# Shaping a nanobody against a bacterial DUF1292 protein

The target was a DUF1292 domain-containing protein from bacteria.

Target sequence: MEQSFVICIRNDDYPASLEKRKLYVKLHDPEAEKKNFIRVIDESGEDYLYPEEYFAGVELSDETRRAIMTDLAAQELRK

Starting nanobody, numbered sequentially along the chain: EVQVVESGGGLVQPGGSLRLSCAASGFTLITDDRAMGWYRQAPGNQHERVAIIFAGGTTIYPDSVKGRFTISRDNAKNTGYLQMNSLKSEDTAVYYCAAIDRRTNEDLYWGQGTQVTVSS

Backbone model:
């Protein structure tokens, strides 16, 4: 499982792309992480690198993770 | 053809200042999707990011240099800068500028570096 979640705590320069206190999918990108960036699927639905300082890590139960992924999938279908 | 070139390093005493330059050729250094940063590497250590600047002007610094280092740019000259004040011996390192493409991470351009040595 390559996906995890982070919560946005800062959105300087990207207020349309990231909403503070909102949960975002973090994608696995270890090369970017060596440079202090993380890859996140933002409000556009596309993935971008953002400074790691913009996010905080979260621990989610498997149940909570599945519920969030189900909701995200349902949102994609309504597009 | 596509490159960045760092300059401005040297030997200074503790408390001194240096201004580093990062000149890009063959590509635009900072765009909506590309940020520019300064990294440093001392012998035996991994690279440490000491500053990053985005197209909108946001800057980020780690606590180790905050208040002492200032990143800036001159878009007309396609050049980035790092003003380093109140230098300490622990700032001794090779300093690199890098361009980071936010979409791909594979359009990272490093120069050959410029040596900064802080010694009494």

Every structure and binding outcome here came from computation, not from measurement.

## The CDR2 and CDR3 loops

The first mutant combined G57H in CDR2 with R102N and R103W in CDR3, and was predicted to weaken binding. Binder Arg102 had rested against target Tyr14 and hydrogen-bonded to the backbone of target Leu49, while binder Arg103 lay on target Tyr48 and offered its backbone to target Arg39. Binder Gly57 had only grazed target Asp13. The mutant could not be placed reliably on the target, so disruption of the arginine contacts was a plausible but unconfirmed cause.

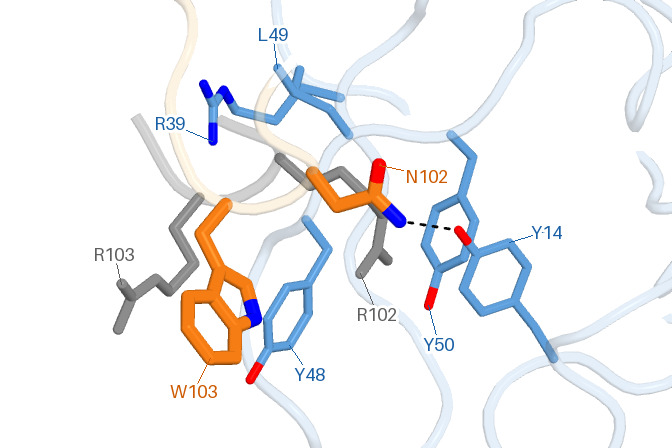
R102N and R103W near target Tyr14, Arg39, Tyr48 and Leu49, with old side chains gray, new ones orange and target residues blue. Throughout, dashed lines are the polar contacts of just the one model drawn; some don't hold up in repeat predictions, and the text doesn't count them.

F54V with G57L left predicted binding about the same. Binder Phe54 had spanned target Tyr14, Phe37 and Pro51, and the smaller valine reached only the proline, although binder Ala35 now met target Phe37. Leucine at binder position 57 hardly engaged target Asp13, just like the glycine. The aromatic ring thus appeared dispensable, but the starting sequence remained the working design.

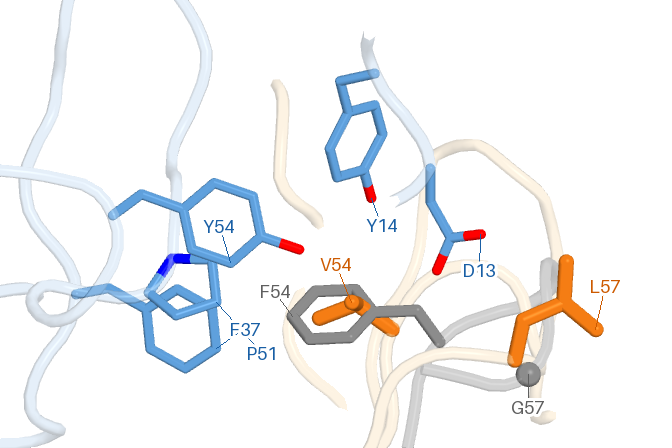
F54V and G57L beside target Asp13, Tyr14, Phe37 and Pro51.

Three CDR3 replacements, I100F, R102V and N105V, were predicted to weaken binding. Binder Ile100 had leaned on target Phe37, and binder Asn105 on target Ala32 and Leu49. Valine could not supply the side-chain hydrogen bond that binder Arg102 made to target Leu49. With no dependable model of the new complex, however, the loss could not be traced to one replacement.

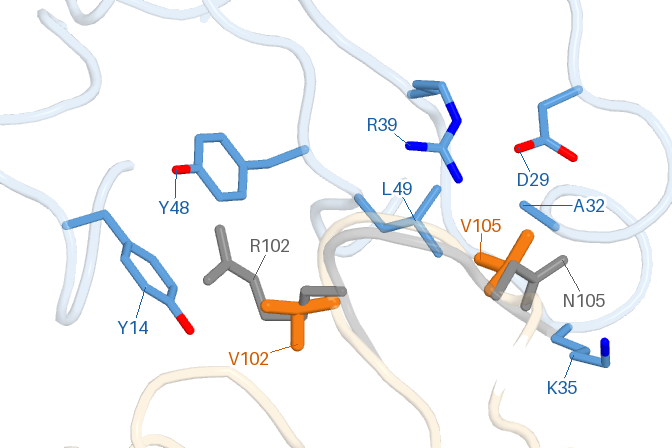
N105V and R102V among target Tyr14, Ala32, Tyr48 and Leu49.

In CDR2, I52V, F54R and G56D together were predicted to weaken binding. Binder Ile52 and Phe54 had both covered target Phe37, and binder Gly56 had sat just within reach of target Asp13. The mutant's position on the target was uncertain. In the old arrangement, it would have put a positive charge on a largely nonpolar patch and a carboxylate near another carboxylate, either of which could have been costly.

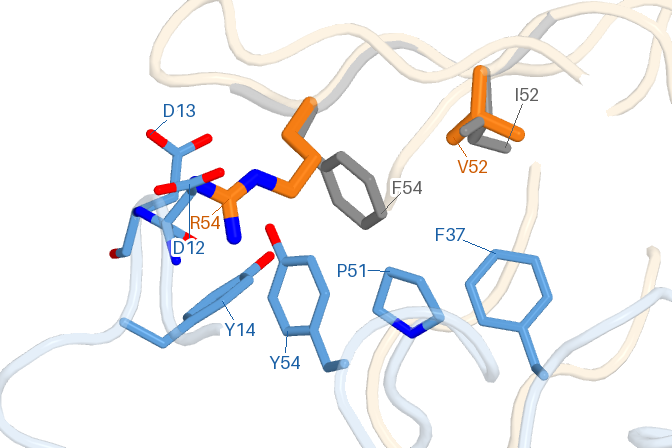
F54R and I52V near target Tyr14, Phe37 and Pro51.

## Around target Arg39 and Pro51

The mutant carrying I60L, N105Y and L108F was predicted to strengthen binding. Binder Leu108 had made no lasting contact, whereas phenylalanine reached target Lys35, Phe37 and Leu49, whose hydrocarbon surfaces suit an aromatic ring. Binder Tyr105 lay against target Asp29 and Arg39 instead of Ala32 and Leu49, and the backbone of binder Thr104 gained a hydrogen bond to target Arg39. Binder Leu60 kept target Pro51 but no longer met target Glu53. The added CDR3 packing was a likely source of the gain, though no replacement was tested alone. All three entered the working design.

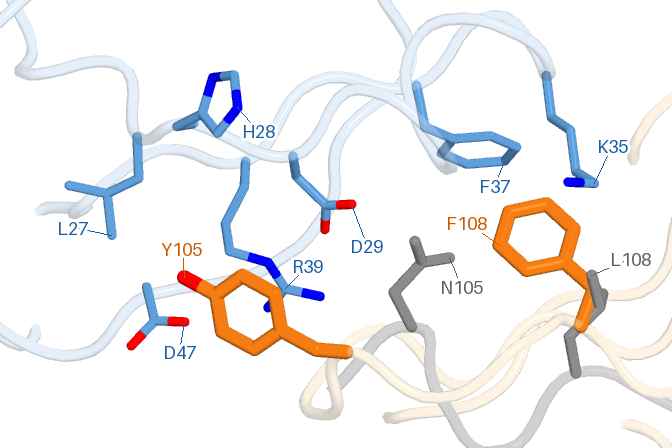
N105Y and L108F with target Asp29, Lys35, Phe37 and Arg39.

T58H paired with R102V was predicted to weaken binding greatly. Binder Thr58 had touched target Asp12 and hydrogen-bonded to target Asp13. Binder Arg102 had stretched across target Tyr14, Tyr48 and Leu49, a span that a short, branched valine was unlikely to cover. No trustworthy complex emerged, so either replacement could have contributed.

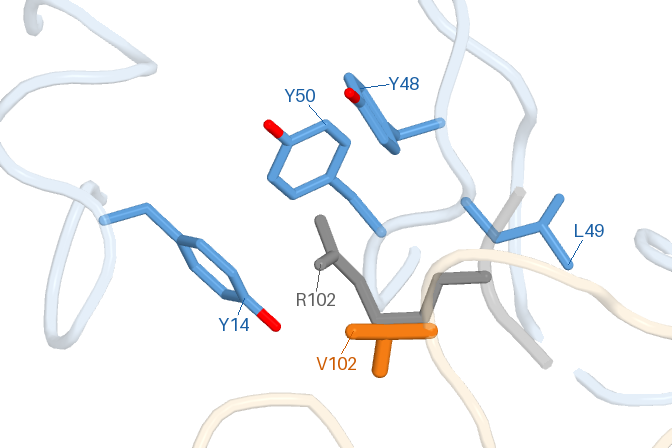
R102V beside target Tyr14, Tyr48, Leu49 and Tyr50.

Next came T28I and F54L, which were predicted to strengthen binding. Binder position 28, in CDR1, had no stable contact before or after. Binder Leu54 retained target Pro51 and exchanged target Tyr14 and Phe37 for Tyr54. Farther away, binder Asp107 gained a salt bridge with target Arg39 and contact with target Leu49, but also approached the like charge of target Asp29. These mixed changes offered no simple explanation. Both replacements were carried forward.

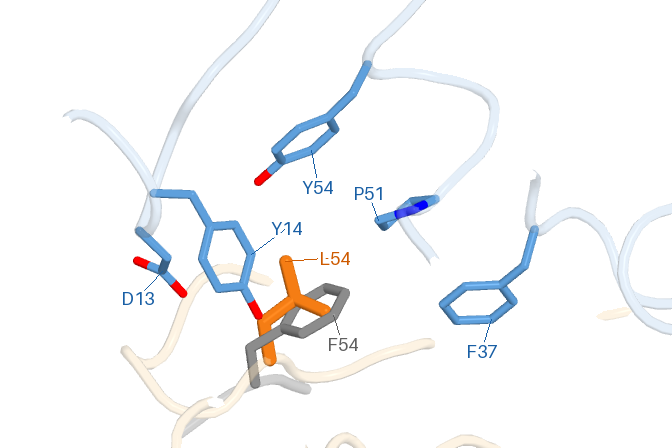
F54L among target Tyr14, Phe37, Pro51 and Tyr54.

On its own, T104S was predicted to strengthen binding, and it joined the working design. Serine kept the backbone hydrogen bond that threonine had made to target Arg39, so the differences lay with its neighbors. Binder Tyr105 left target Asp29 to rest against target Asp47 and hydrogen-bond to it. Binder Asp107 moved away from target Asp29 and switched its salt bridge from target Arg39 to Lys35. Removing a methyl group may have let the loop settle with less charge repulsion.

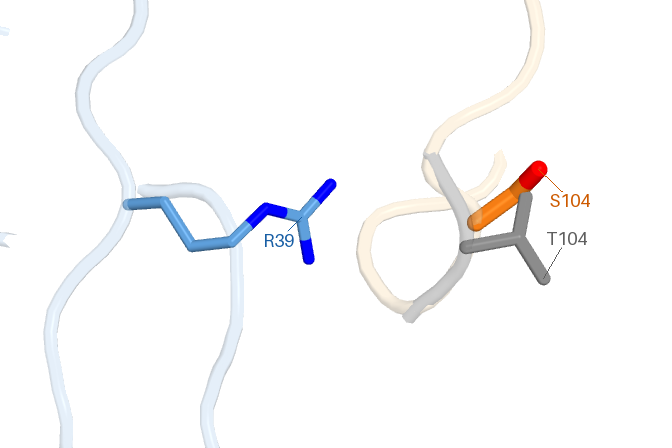
T104S next to target Arg39.

## Around target Asp13 and Tyr14

The single replacement G56S was predicted to weaken binding sharply. Binder Gly56 had by now formed a backbone hydrogen bond to target Asp13, and serine bonded to the same residue through its side chain. However, binder Gly57 lost its own backbone bond to that aspartate, binder Thr58 shifted its packing from target Asp12 to Asp13, and binder Leu54 lost target Tyr54. Glycine permits backbone angles that other residues resist, and this turn probably depended on that freedom.

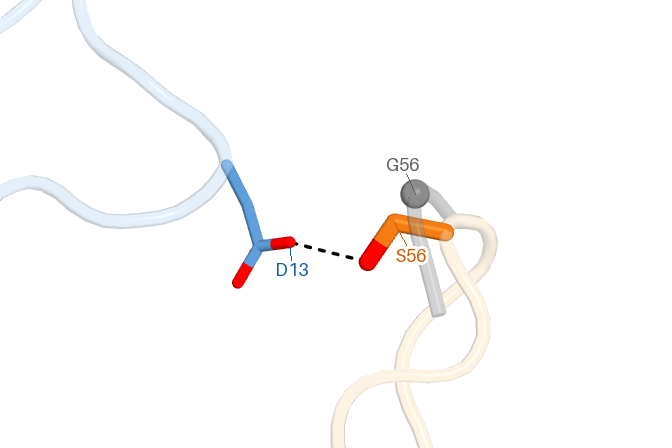
G56S next to target Asp13.

R102N, this time alone, was predicted to weaken binding by a large margin. Asparagine preserved the backbone pairing with target Leu49. It lost the arginine's side-chain hydrogen bonds to target Tyr14 and the Leu49 backbone, as well as the packing against target Tyr14, Tyr48 and Leu49. Binder Gly57, Thr58 and Ser104 also lost contacts, suggesting that the arginine's long stem and polar tip helped seat both loops.

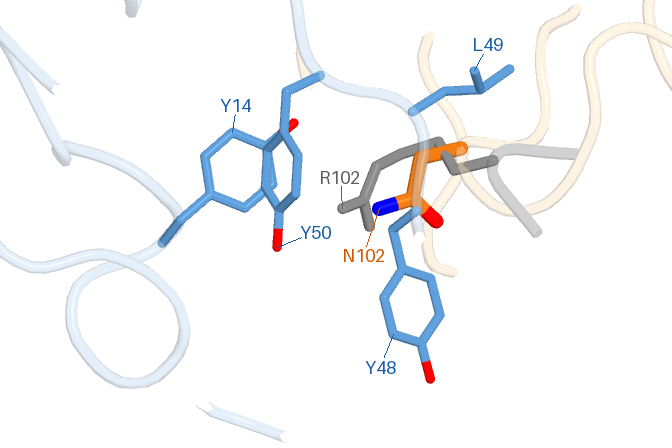
R102N with target Tyr14, Tyr48, Leu49 and Tyr50.

A CDR1 mutant, I30T with D32P and R34H, was predicted to strengthen binding. Binder positions 30 and 34 had no persistent contact in either version, and position 32 only brushed target Tyr14. Elsewhere, binder Leu54 traded target Tyr54 for Tyr14. Proline may have stiffened CDR1 usefully, but the contacts did not account for the gain. The working design took on all three replacements.

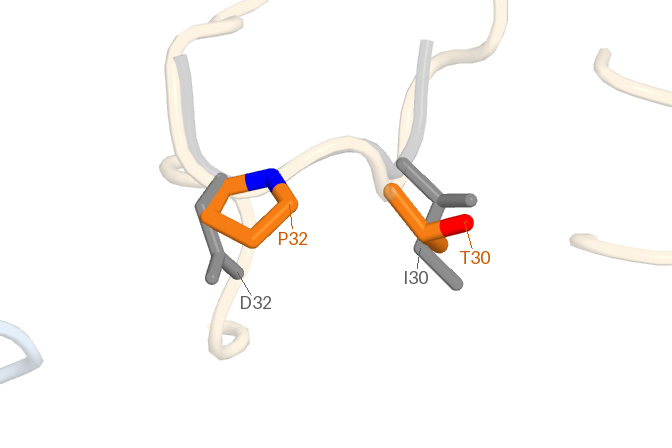
D32P and I30T in the binder, with no target residue near enough to be drawn.

Combining L60Y with R102L was predicted to weaken binding severely. Binder Tyr60 added target Arg10, Glu53 and Tyr54 to the existing Pro51 contact. Binder Leu102 nestled against target Phe37, Tyr48 and Leu49 and kept the backbone pairing, but it gave up target Tyr14 and the side-chain hydrogen bonds. Backbone bonds from binder Gly56 to target Asp13 and from binder Arg103 to target Arg39 also disappeared. Broader packing and a new bond from binder Asp33 to target Tyr48 apparently could not compensate.

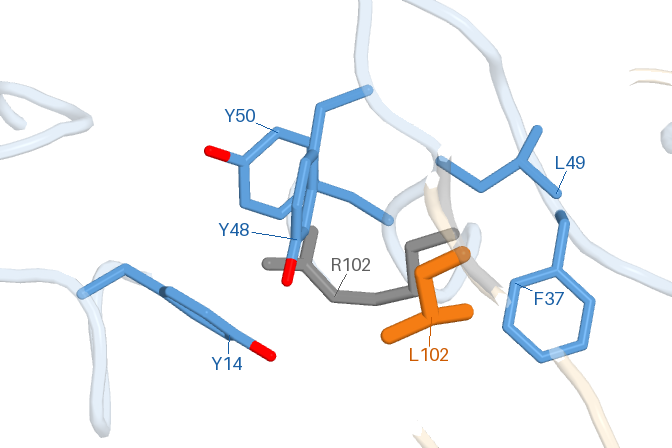
R102L among target Tyr14, Phe37, Tyr48 and Leu49.

## The CDR3 flank and the CDR2 turn

Y105V with D107F made little difference to predicted binding. Binder Val105 met target Glu31 and Ala32 in place of Arg39 and Asp47, while binder Phe107 lost the salt bridge to target Lys35 and found no regular partner. Other CDR3 contacts with target Tyr48 and Arg39 were lost as CDR2 gained contacts with target Tyr54 and Asp13. These shifts may have offset one another, and the mutant was not adopted.

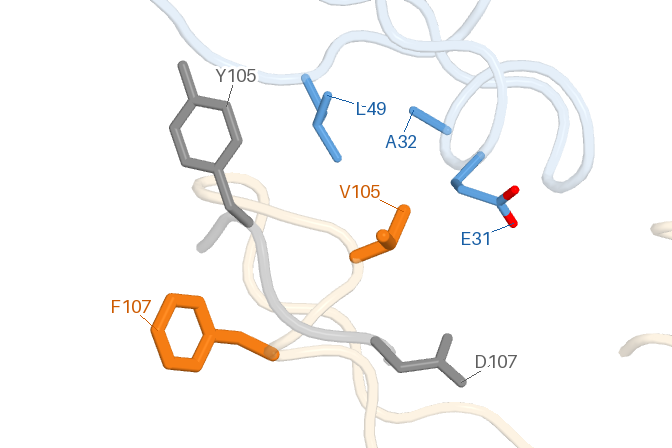
Y105V and D107F near target Glu31, Ala32 and Leu49.

With P32D and A55S, predicted binding was essentially unchanged, and the working design stayed as it was. Binder position 32 still skimmed target Tyr14, binder Ser55 only lightly touched target Asp13 and Tyr14, and binder Leu54 regained target Tyr54. Restoring the aspartate at no evident cost suggested that proline was not essential to the earlier CDR1 gain.

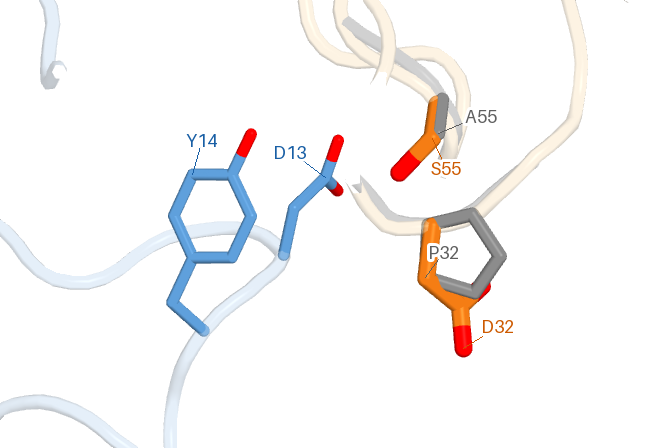
A55S and P32D beside target Asp13 and Tyr14.

L54I, R102K and Y105Q were together predicted to weaken binding substantially. Binder Ile54 lost target Pro51, and binder Gln105 lost target Asp47 while scarcely reaching target Arg39. Binder Lys102 retained the positive charge and the bonds to target Leu49, but lacked the hydrogen bond to target Tyr14 and the packing against target Tyr48. Polar contacts from binder Gly56, Arg103 and Asp107 went too. Lysine seemed an incomplete substitute for arginine's flat guanidinium group, although the other replacements may have shared responsibility.

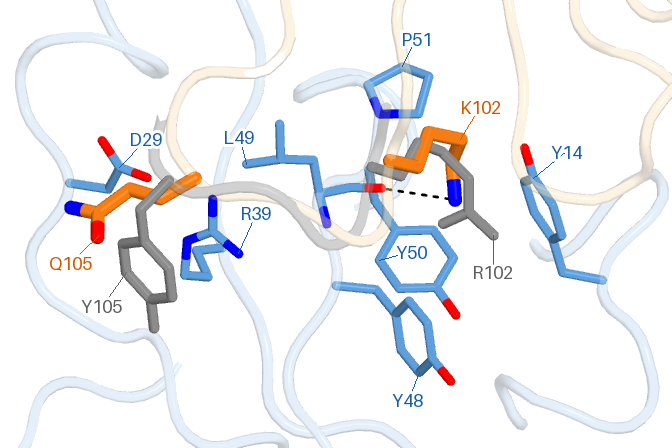
R102K and Y105Q with target Tyr14, Arg39, Tyr48 and Leu49.

The combination of P32V, L54A and T58L was predicted to weaken binding. Binder Val32 remained peripheral, while binder Ala54 kept target Asp13 but fell short of target Tyr14 and Pro51. Binder Leu58 touched target Asp12, Asp13 and Tyr54, yet without a hydroxyl it bonded to the aspartate at 13 only through its backbone. Binder Arg102 also lost its hydrogen bond to target Tyr14. Reduced support around that tyrosine was one possible explanation.

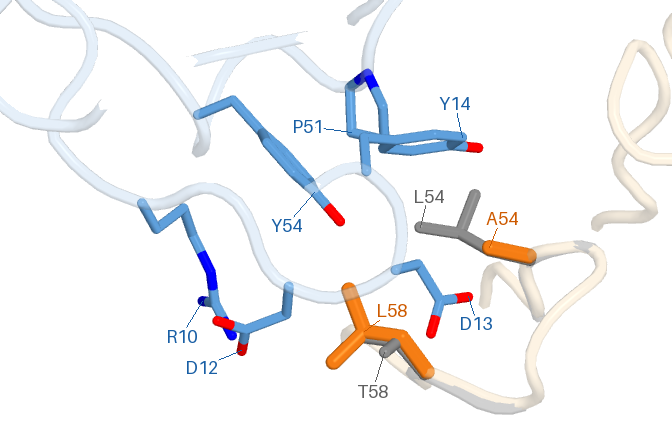
T58L and L54A near target Asp12, Asp13, Tyr14, Pro51 and Tyr54.

Y105W neither strengthened nor weakened predicted binding appreciably. Tryptophan preserved the contact with target Arg39 and the hydrogen bond to target Asp47, while its packing shifted from that aspartate to target Leu27 and Asp29. Binder Arg103 added a bond to the backbone of target Asp47. The site evidently had room for a larger ring without rewarding it, so tyrosine stayed.

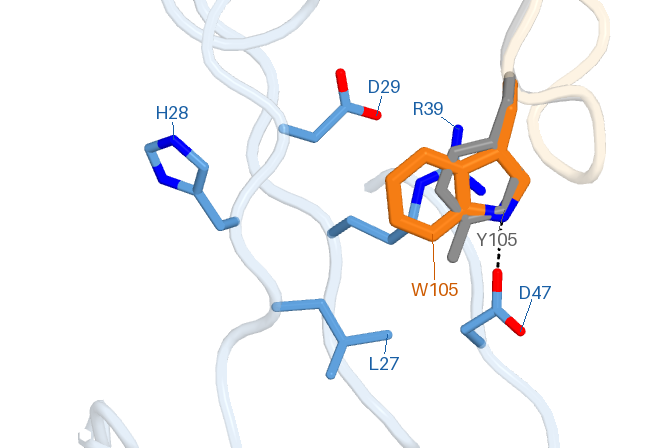
Y105W among target Leu27, Asp29, Arg39 and Asp47.

A mutant bearing I52V, G57I and F108P was predicted to weaken binding greatly. Binder Val52 still reached target Phe37, but binder Ile57 lost the glycine's backbone bond to target Asp13. Binder Pro108 kept only target Lys35, giving up target Phe37 and Leu49. The salt bridge from binder Asp107 vanished, as did the contact between binder Leu54 and target Tyr14. Both the lost aromatic packing and the more restricted backbones could have mattered.

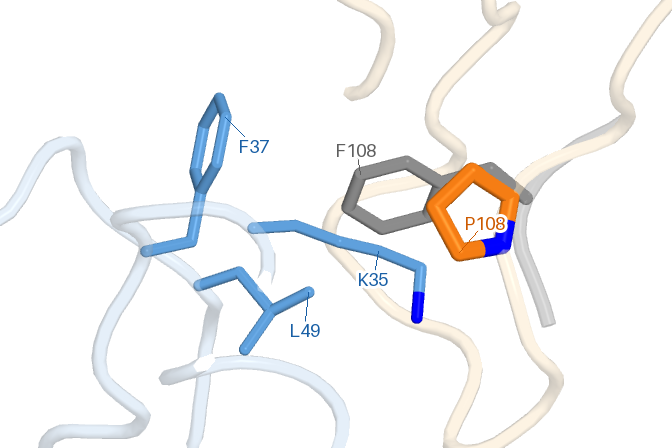
F108P beside target Lys35, Phe37 and Leu49.

## The interface as a whole

The best design carried T28I, I30T, D32P, R34H, F54L, I60L, T104S, N105Y and L108F. Its complex was modelled with confidence, and it was predicted to bind far more strongly than the starting nanobody.

Final sequence: EVQVVESGGGLVQPGGSLRLSCAASGFILTTPDHAMGWYRQAPGNQHERVAIILAGGTTLYPDSVKGRFTISRDNAKNTGYLQMNSLKSEDTAVYYCAAIDRRSYEDFYWGQGTQVTVSS

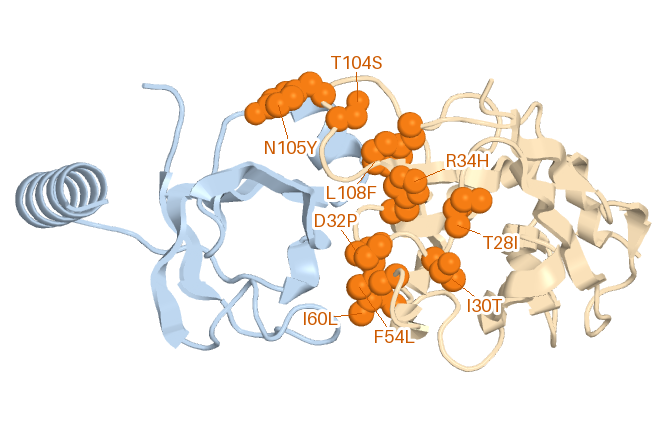
The whole final complex, with the target pale blue, the binder pale orange and side chains that differ from the start as orange spheres.

The predictions most consistently favored arginine at binder position 102, where it combined packing against target Tyr14, Tyr48 and Leu49 with hydrogen bonding. Every mutant that replaced it fared worse, although only asparagine was tested alone. Nearby in the binder, they preferred serine to threonine at 104 and, as part of a combination, phenylalanine at 108 against target Lys35, Phe37 and Leu49. Binder position 105 was more permissive, accepting tyrosine, tryptophan or, alongside D107F, valine.

In the binder's CDR2, the predictions favored a nonpolar side chain such as leucine at 54, followed by Gly56, Gly57 and Thr58 presenting hydrogen bonds to target Asp13. The evidence was most direct for binder Gly56. Binder Ile52 and Ile100 covered target Phe37, while the binder's framework residues Tyr39 and Arg49, which were never varied, held target Lys35, Asn36 and Glu53.

The models argued against shortening binder Arg102 or adding a side chain at binder position 56. Less directly, they disfavored arginine or alanine at binder position 54 and proline at 108. Extra packing was no reliable route to stronger predicted binding when it came at the expense of the hydrogen bonds to target Asp13, Tyr14 and Leu49.